Design review of a minibinder against a phage gp6-like head-tail connector protein

The target was a phage gp6-like head-tail connector protein from Enterobacteriaceae, possibly a single domain of it: MKLTSADIKIQLRMDPAFTEHDAYFESLIAAAKRSIERDYYCHLVDEDSENEPVMDGVRVVAMEEDIALAIKYLVADAYLNNFQGAWLDTQAVRALLFPIMEHTV

The starting design was a 72-residue minibinder: SERRIRIRMILEEIIELIENIQEIIEHAKEEEESSDDDDEDAEEEIEMSINMIKFLLAMLKDAIEELIEALS

Predicted complex (target, then binder):
Amino acid sequence: MKLTSADIKIQLRMDPAFTEHDAYFESLIAAAKRSIERDYYCHLVDEDSENEPVMDGVRVVAMEEDIALAIKYLVADAYLNNFQGAWLDTQAVRALLFPIMEHTV
Amino acid sequence: SERRIRIRMILEEIIELIENIQEIIEHAKEEEESSDDDDEDAEEEIEMSINMIKFLLAMLKDAIEELIEALS
Repeated sequence: MKLTSADIKIQLRMDPAFTEHDAYFESLIAAAKRSIERDYYCHLVDEDSENEPVMDGVRVVAMEEDIALAIKYLVADAYLNNFQGAWLDTQAVRALLFPIMEHTV
Repeated sequence: SERRIRIRMILEEIIELIENIQEIIEHAKEEEESSDDDDEDAEEEIEMSINMIKFLLAMLKDAIEELIEALS
């Protein structure tokens, strides 16, 4: 699946016609994906990237609903806190990302 | 090698963070160019862009620190 600024706006209960912050949401989505990839030693793929070449030895993880929801929480939190501080780190977010951990073993 | 793979992943993250920062800078420039100096909404948008750049720069610094450690 593909996560976009429209999905973040739904999470935040924002007017979908308000597009002035779309750049922030797209950048935060990209940054969150890279943070997860670094922390879990993987490459996340969605509909747009499933045919892209991947480095040998890098584990490929499909972007599923639980990972997408975790990213929504991360992005919404960063936005609501005016980009202050680090990524949200809660049991709920860790639980959503746990399936990635199972593939690490 | 696993070390080489790790280094390449960090470098790709660094590149993407720089690209994200450049995108936010362009967003802020477009907002400033499309408004006058007294536009309160434009000033808030520029302040948000600065905060986002700071956020991305903190991530960039963390990624560079991990790169240095990976090269040690």

The site ran along a target helix bearing Y24, S27, L28, A31, R34 and R38. Target residues H21, A78, F83 and W87 lay toward one end, and Y41, M55 and V58 toward the other. The binder laid two helices across this surface. All structures and effects on binding described here were computed, not measured. Each trial was compared with the parent sequence, meaning the best design up to that point.

Trial 1 assessed R8M, in the binder's first helix, and the predicted verdict was inconsequential. Methionine rested against target M55 just as arginine had, suggesting that this contact needed only the nonpolar stretch the two side chains share. Binder R6 lost its hydrogen bond to the backbone of target R38, while binder M9 reached target V58. The parent sequence stayed.

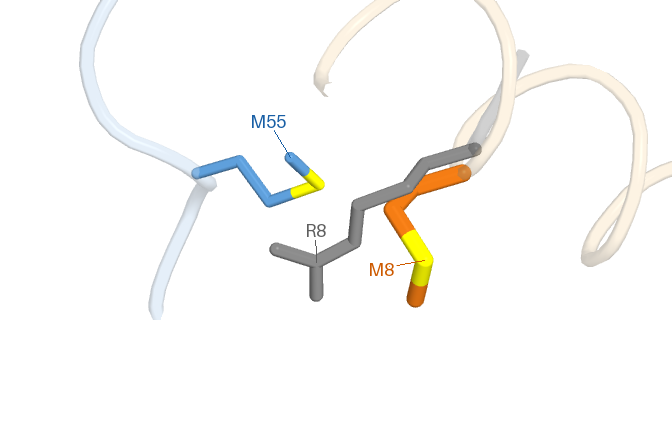
R8M beside target M55, with the old side chain in gray, the new one in orange and target residues in blue. Here and below, any dashes link polar atoms that lie close in one sampled model; a bond that most other predictions lack is treated as absent in the text.

In trial 2, the modelled effect of F55V on binding was strongly unfavorable. From the second helix, the phenylalanine had filled a hydrophobic patch made of target L28, A78, F83 and W87. Valine reached only F83. It is also nonpolar, but was probably too short to cover the patch, and the replacement was dropped.

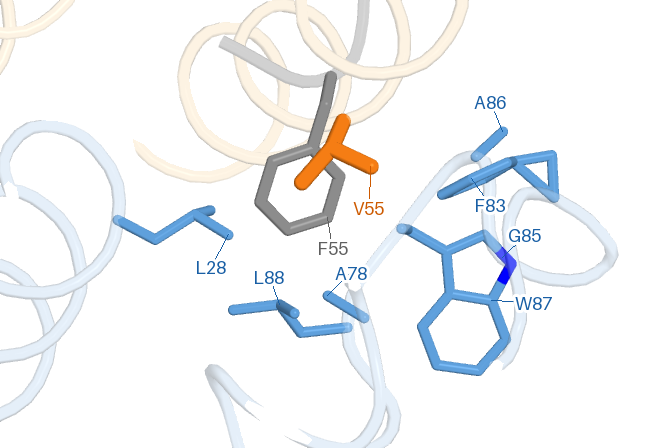
F55V with target L28, A78, F83 and W87.

Predicted affinity after F55D, in trial 3, was far lower. Aspartate hydrogen-bonded to target Y24 and touched F83, but left L28, A78 and W87, and the whole binder shifted. A small charged group was presumably a poor substitute for a ring on this oily surface. Both replacements at position 55 had given up the same contacts, and phenylalanine stayed.

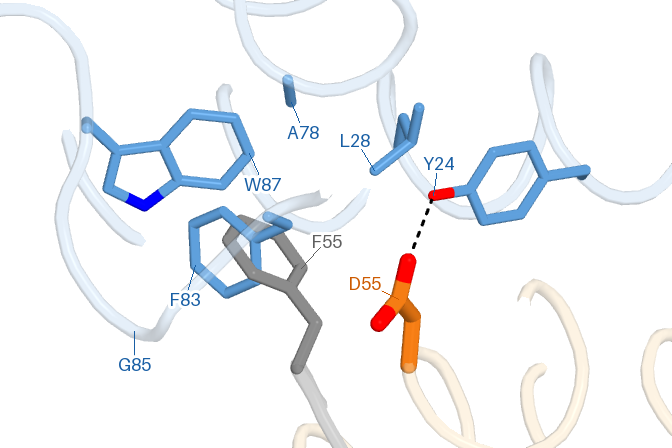
F55D with target Y24, L28, A78, F83 and W87.

Trial 4 tested M52W, which was judged highly detrimental to predicted binding. The methionine, on the second helix, had nestled among target Y24, S27, L28 and F83. With tryptophan, the binder could not be placed reliably, so no new contacts could be read. A rigid double ring may have been too much for a space that suited a slender, flexible chain. It was discarded.

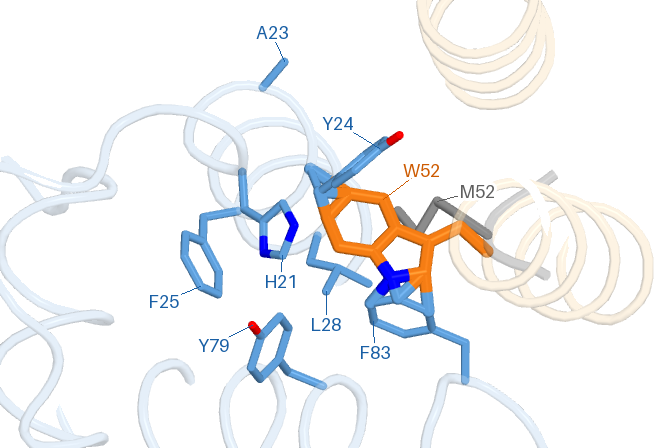
M52W with target Y24, L28, F83 and nearby residues.

For E2R, in trial 5, the computed effect on binding was favorable. Neither residue held a steady contact with the target from this spot near the binder's N terminus, and the only gain was binder M9 meeting target V58. The contacts did not explain the result, although reversing the charge might have suited a target that is acidic overall. This variant became the parent sequence.

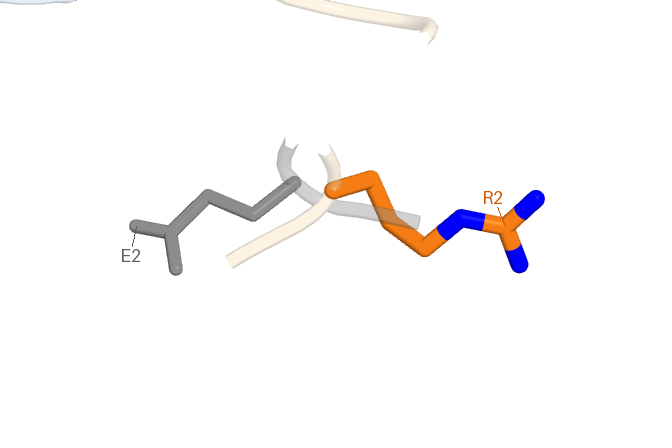
E2R, with no target residue near enough to be drawn.

Binding affinity following I24H, in trial 6, was predicted to be higher. Isoleucine, late in the first helix, had touched only target Y24 in the parent sequence. Histidine lay against target A23, Y24 and S27 and hydrogen-bonded to S27. A ring that can both pack and form hydrogen bonds plausibly suited this partly polar surface. The gain came despite lost contacts elsewhere, including the salt bridge from binder E66 to target R38. I24H was carried forward.

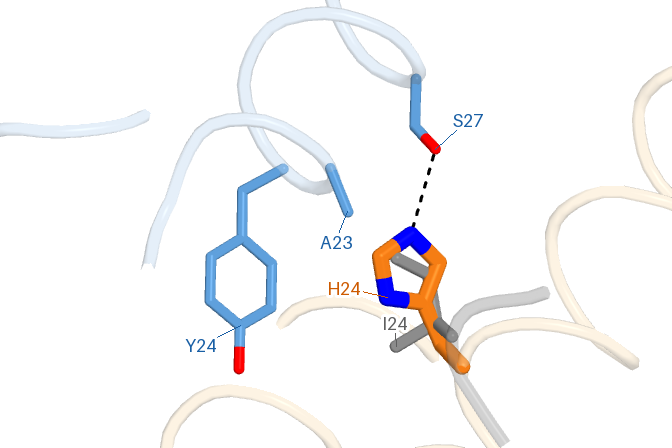
I24H with target A23, Y24 and S27.

Trial 7 examined M9L, and the modelled verdict was detrimental. Methionine had reached from the first helix to target V58, whereas the shorter, branched leucine settled on target Y41. Binder R6 also lost its hydrogen bond to the target R38 backbone. That bond had gone without penalty in trial 1, so leaving V58 seemed the likelier cause. The parent sequence kept methionine.

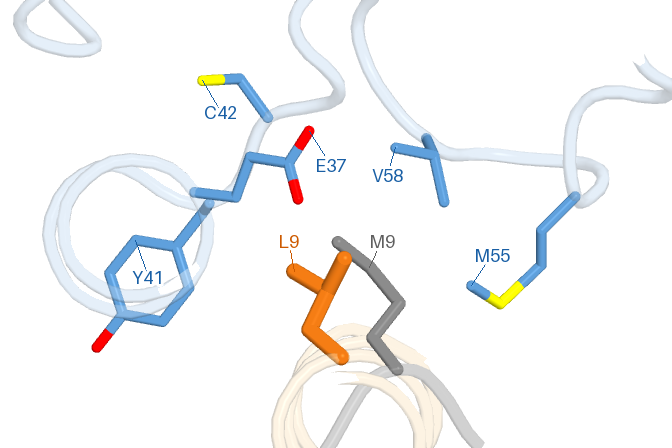
M9L with target Y41, M55, V58 and nearby residues.

In trial 8, M9L/M52A had a strongly unfavorable predicted effect. Leucine again left target V58, this time for Y41 and M55. Alanine at binder position 52 still touched target Y24 and F83 but no longer reached S27 or L28. Since M9L alone had cost less in the same parent sequence, the extra loss probably came from the gap left by shortening M52. Neither replacement was kept.

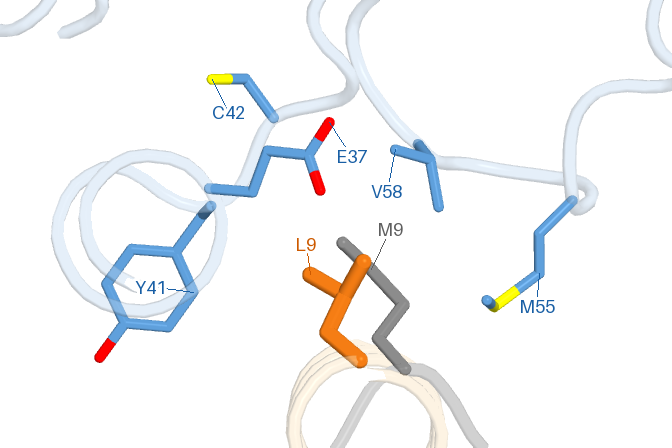
The M9L replacement of M9L/M52A, with target Y41, M55 and V58.

Computed affinity after E13W/E45W, in trial 9, fell steeply. On the first helix, W13 still lay against target R34 and R38 but could not form the glutamate's salt bridge to R38. On the second, W45 gave up side-chain hydrogen bonds to target H21 and Y24 and leaned on target F18 and E20. Binder F55 also slipped off target A78. Bulky rings may have been ill suited to these polar surroundings, but the two replacements could not be judged separately. Both were dropped.

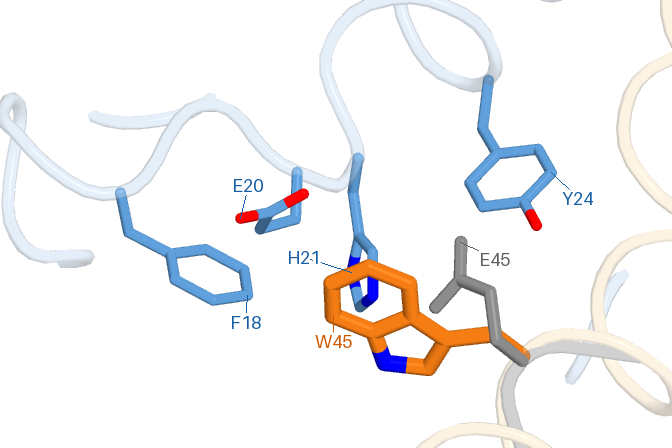
The E45W replacement of E13W/E45W, with target F18, E20, H21 and Y24.

Trial 10 assessed L17N/M59I, and the predicted verdict was beneficial. Leucine 17, on the first helix, had only grazed target A31, and asparagine made no lasting contact. On the second helix, isoleucine packed against target W87 as methionine had. The gains lay farther along, where binder A63 met target R38 and binder E66 recovered its salt bridge to that arginine, though it also neared the like-charged target D39. The helices may have seated slightly differently, but neither replacement could be credited alone. Both entered the parent sequence.

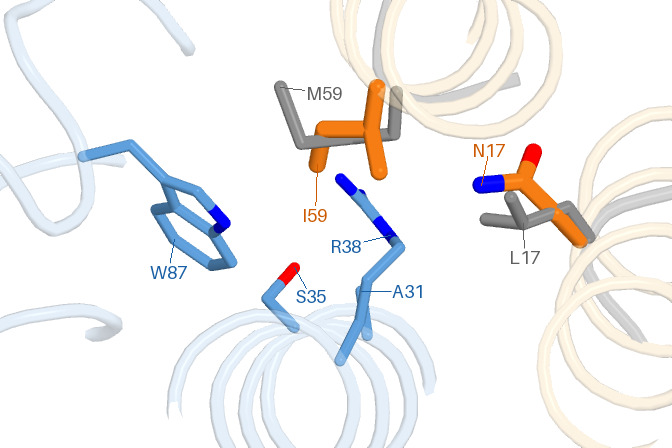
M59I and L17N with target A31, S35, R38 and W87.

Trial 11 returned to M9L in the updated parent sequence, and the modelled effect on binding was negligible. Methionine now touched target H43 and V58. Leucine lost H43 but, unlike in trial 7, held on to V58. This fitted the idea that reaching V58 mattered more than which nonpolar residue did so, and showed that a replacement's effect could depend on the rest of the binder. Methionine remained.

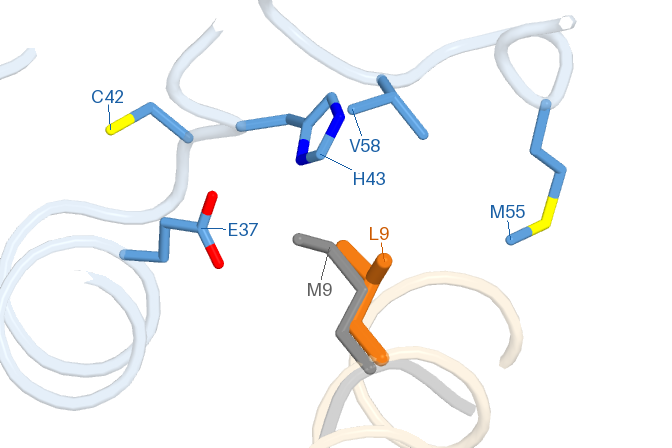
M9L with target H43, M55, V58 and nearby residues.

Predicted affinity following M48F, in trial 12, was essentially unchanged. Phenylalanine, on the second helix, packed against the same target residues as methionine, namely H21, Y24 and F83. This aromatic cluster apparently accepted either a flexible chain or a ring. The parent sequence stood.

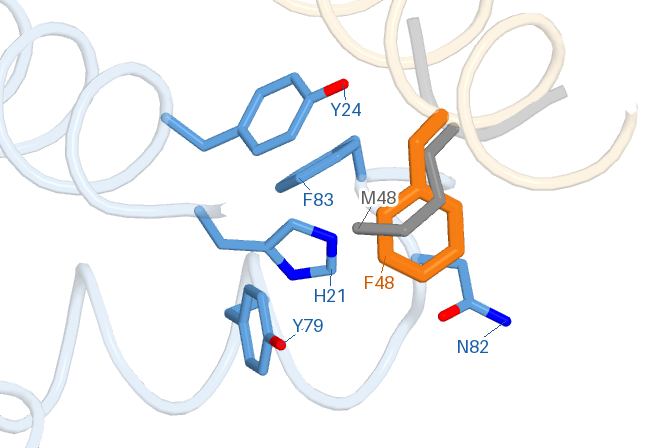
M48F with target H21, Y24, Y79, N82 and F83.

Trial 13 tested E23I/M48F, a pair predicted to be inconsequential. Binder position 23, on the first helix, had no stable target contact with either side chain. F48 now also reached target Y79 and N82, while binder R2 lost a salt bridge it had formed with target E102 in the parent sequence. The wider footprint brought no net benefit, and neither replacement was adopted.

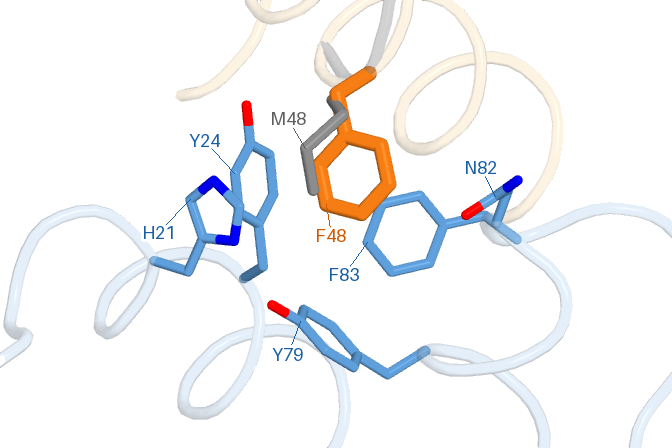
The M48F replacement of E23I/M48F, with target H21, Y24, Y79, N82 and F83.

In trial 14, the computed effect of L56F was strongly unfavorable. Leucine, on the second helix, had scarcely reached target A31, whereas phenylalanine pressed on target S27, L28 and A31. Elsewhere, binder S49 lost its backbone hydrogen bond with target Y24, binder A63 left target R38, and binder E12 came close to the like-charged target E37. The ring probably acted as a wedge, making contacts of its own while disturbing the fit on either side. Leucine was retained.

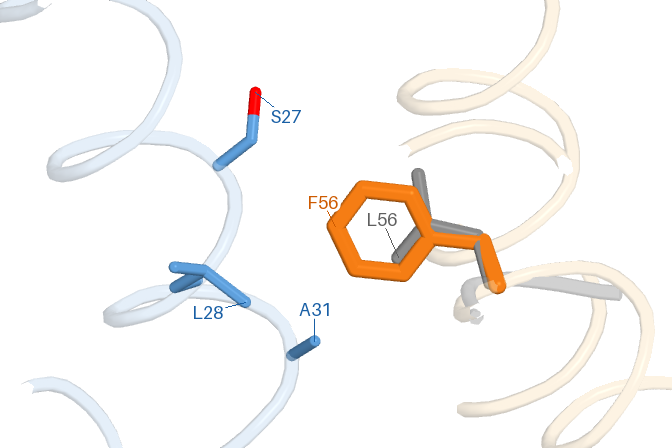
L56F with target S27, L28 and A31.

Modelled affinity after R8M/L56F, in trial 15, was far lower. M8 kept the arginine's contact with target M55. F56 again pushed against target S27, L28 and A31, and the same contacts of binder S49 and A63 disappeared. R8M had been neutral in the starting design and L56F had been damaging alone, so the phenylalanine was the likely cause. The pair was dropped.

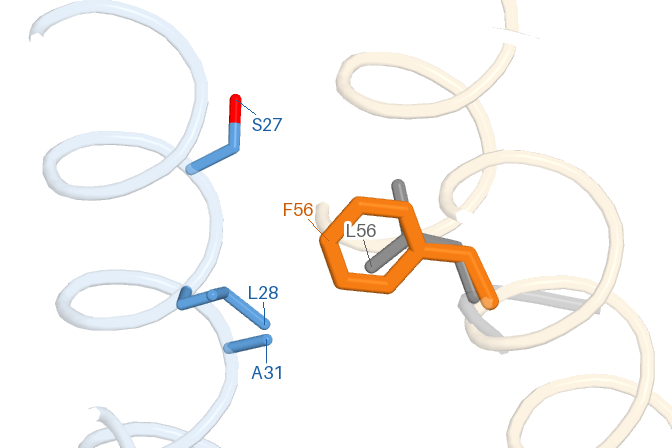
The L56F replacement of R8M/L56F, with target S27, L28 and A31.

Trial 16 assessed E45D, and the predicted verdict was inconsequential. Glutamate had hydrogen-bonded to target H21 and Y24 and packed against Y24. The shorter aspartate had only a backbone hydrogen bond with Y24 and sat near the like-charged target E20. The side-chain bonds therefore seemed dispensable, which hinted that the loss in trial 9 arose from tryptophan's bulk or from the change at binder position 13. Glutamate stayed.

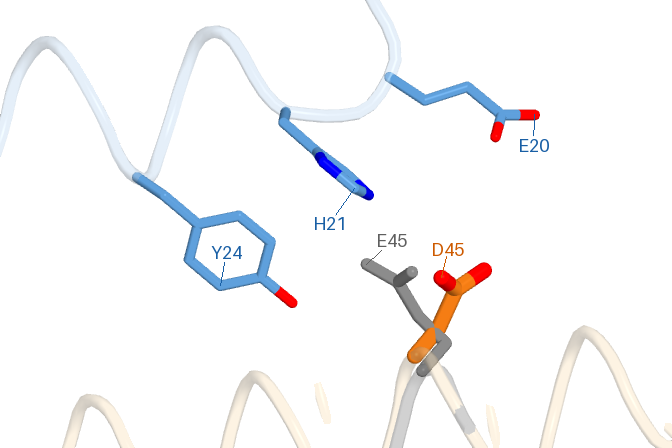
E45D with target E20, H21 and Y24.

The best design overall was the parent sequence established in trial 10, carrying E2R/L17N/I24H/M59I. It had a confidently modelled interface and was predicted to bind far better than the starting design. Its sequence was: SRRRIRIRMILEEIIENIENIQEHIEHAKEEEESSDDDDEDAEEEIEMSINMIKFLLAILKDAIEELIEALS

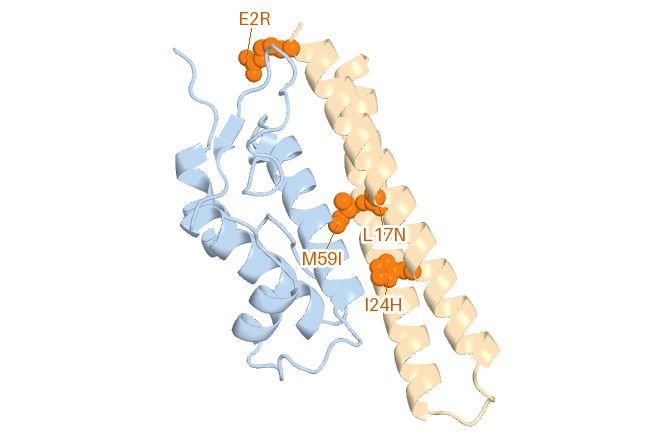
The whole final complex, with the target in pale blue, the binder in pale orange and side chains that differ from the start as orange spheres.

The predictions favored a closely fitted hydrophobic core on the binder's second helix. Position 55 called for a large nonpolar ring spanning target L28, A78, F83 and W87. Position 52 did best with methionine among target Y24, S27, L28 and F83. Beside them, position 48 accepted methionine or phenylalanine, and isoleucine at 59 covered target W87. On the first helix, the predictions favored histidine at 24, bonded to target S27, and a nonpolar residue at 9 that reached target V58, with methionine the safer choice. Arginine at 2 was preferred to glutamate, for uncertain reasons. Binder E13, E16 and E66 paired with target R34 and R38 in the final model, although none was tested alone. Binder positions 8, 23 and 45 tolerated the replacements R8M, E23I and E45D.

The predictions argued against a small or charged residue at binder position 55, tryptophan and probably alanine at 52, phenylalanine at 56, and paired tryptophans at 13 and 45. Across this site, they favored side chains sized to the space available over those that simply touched more of the target.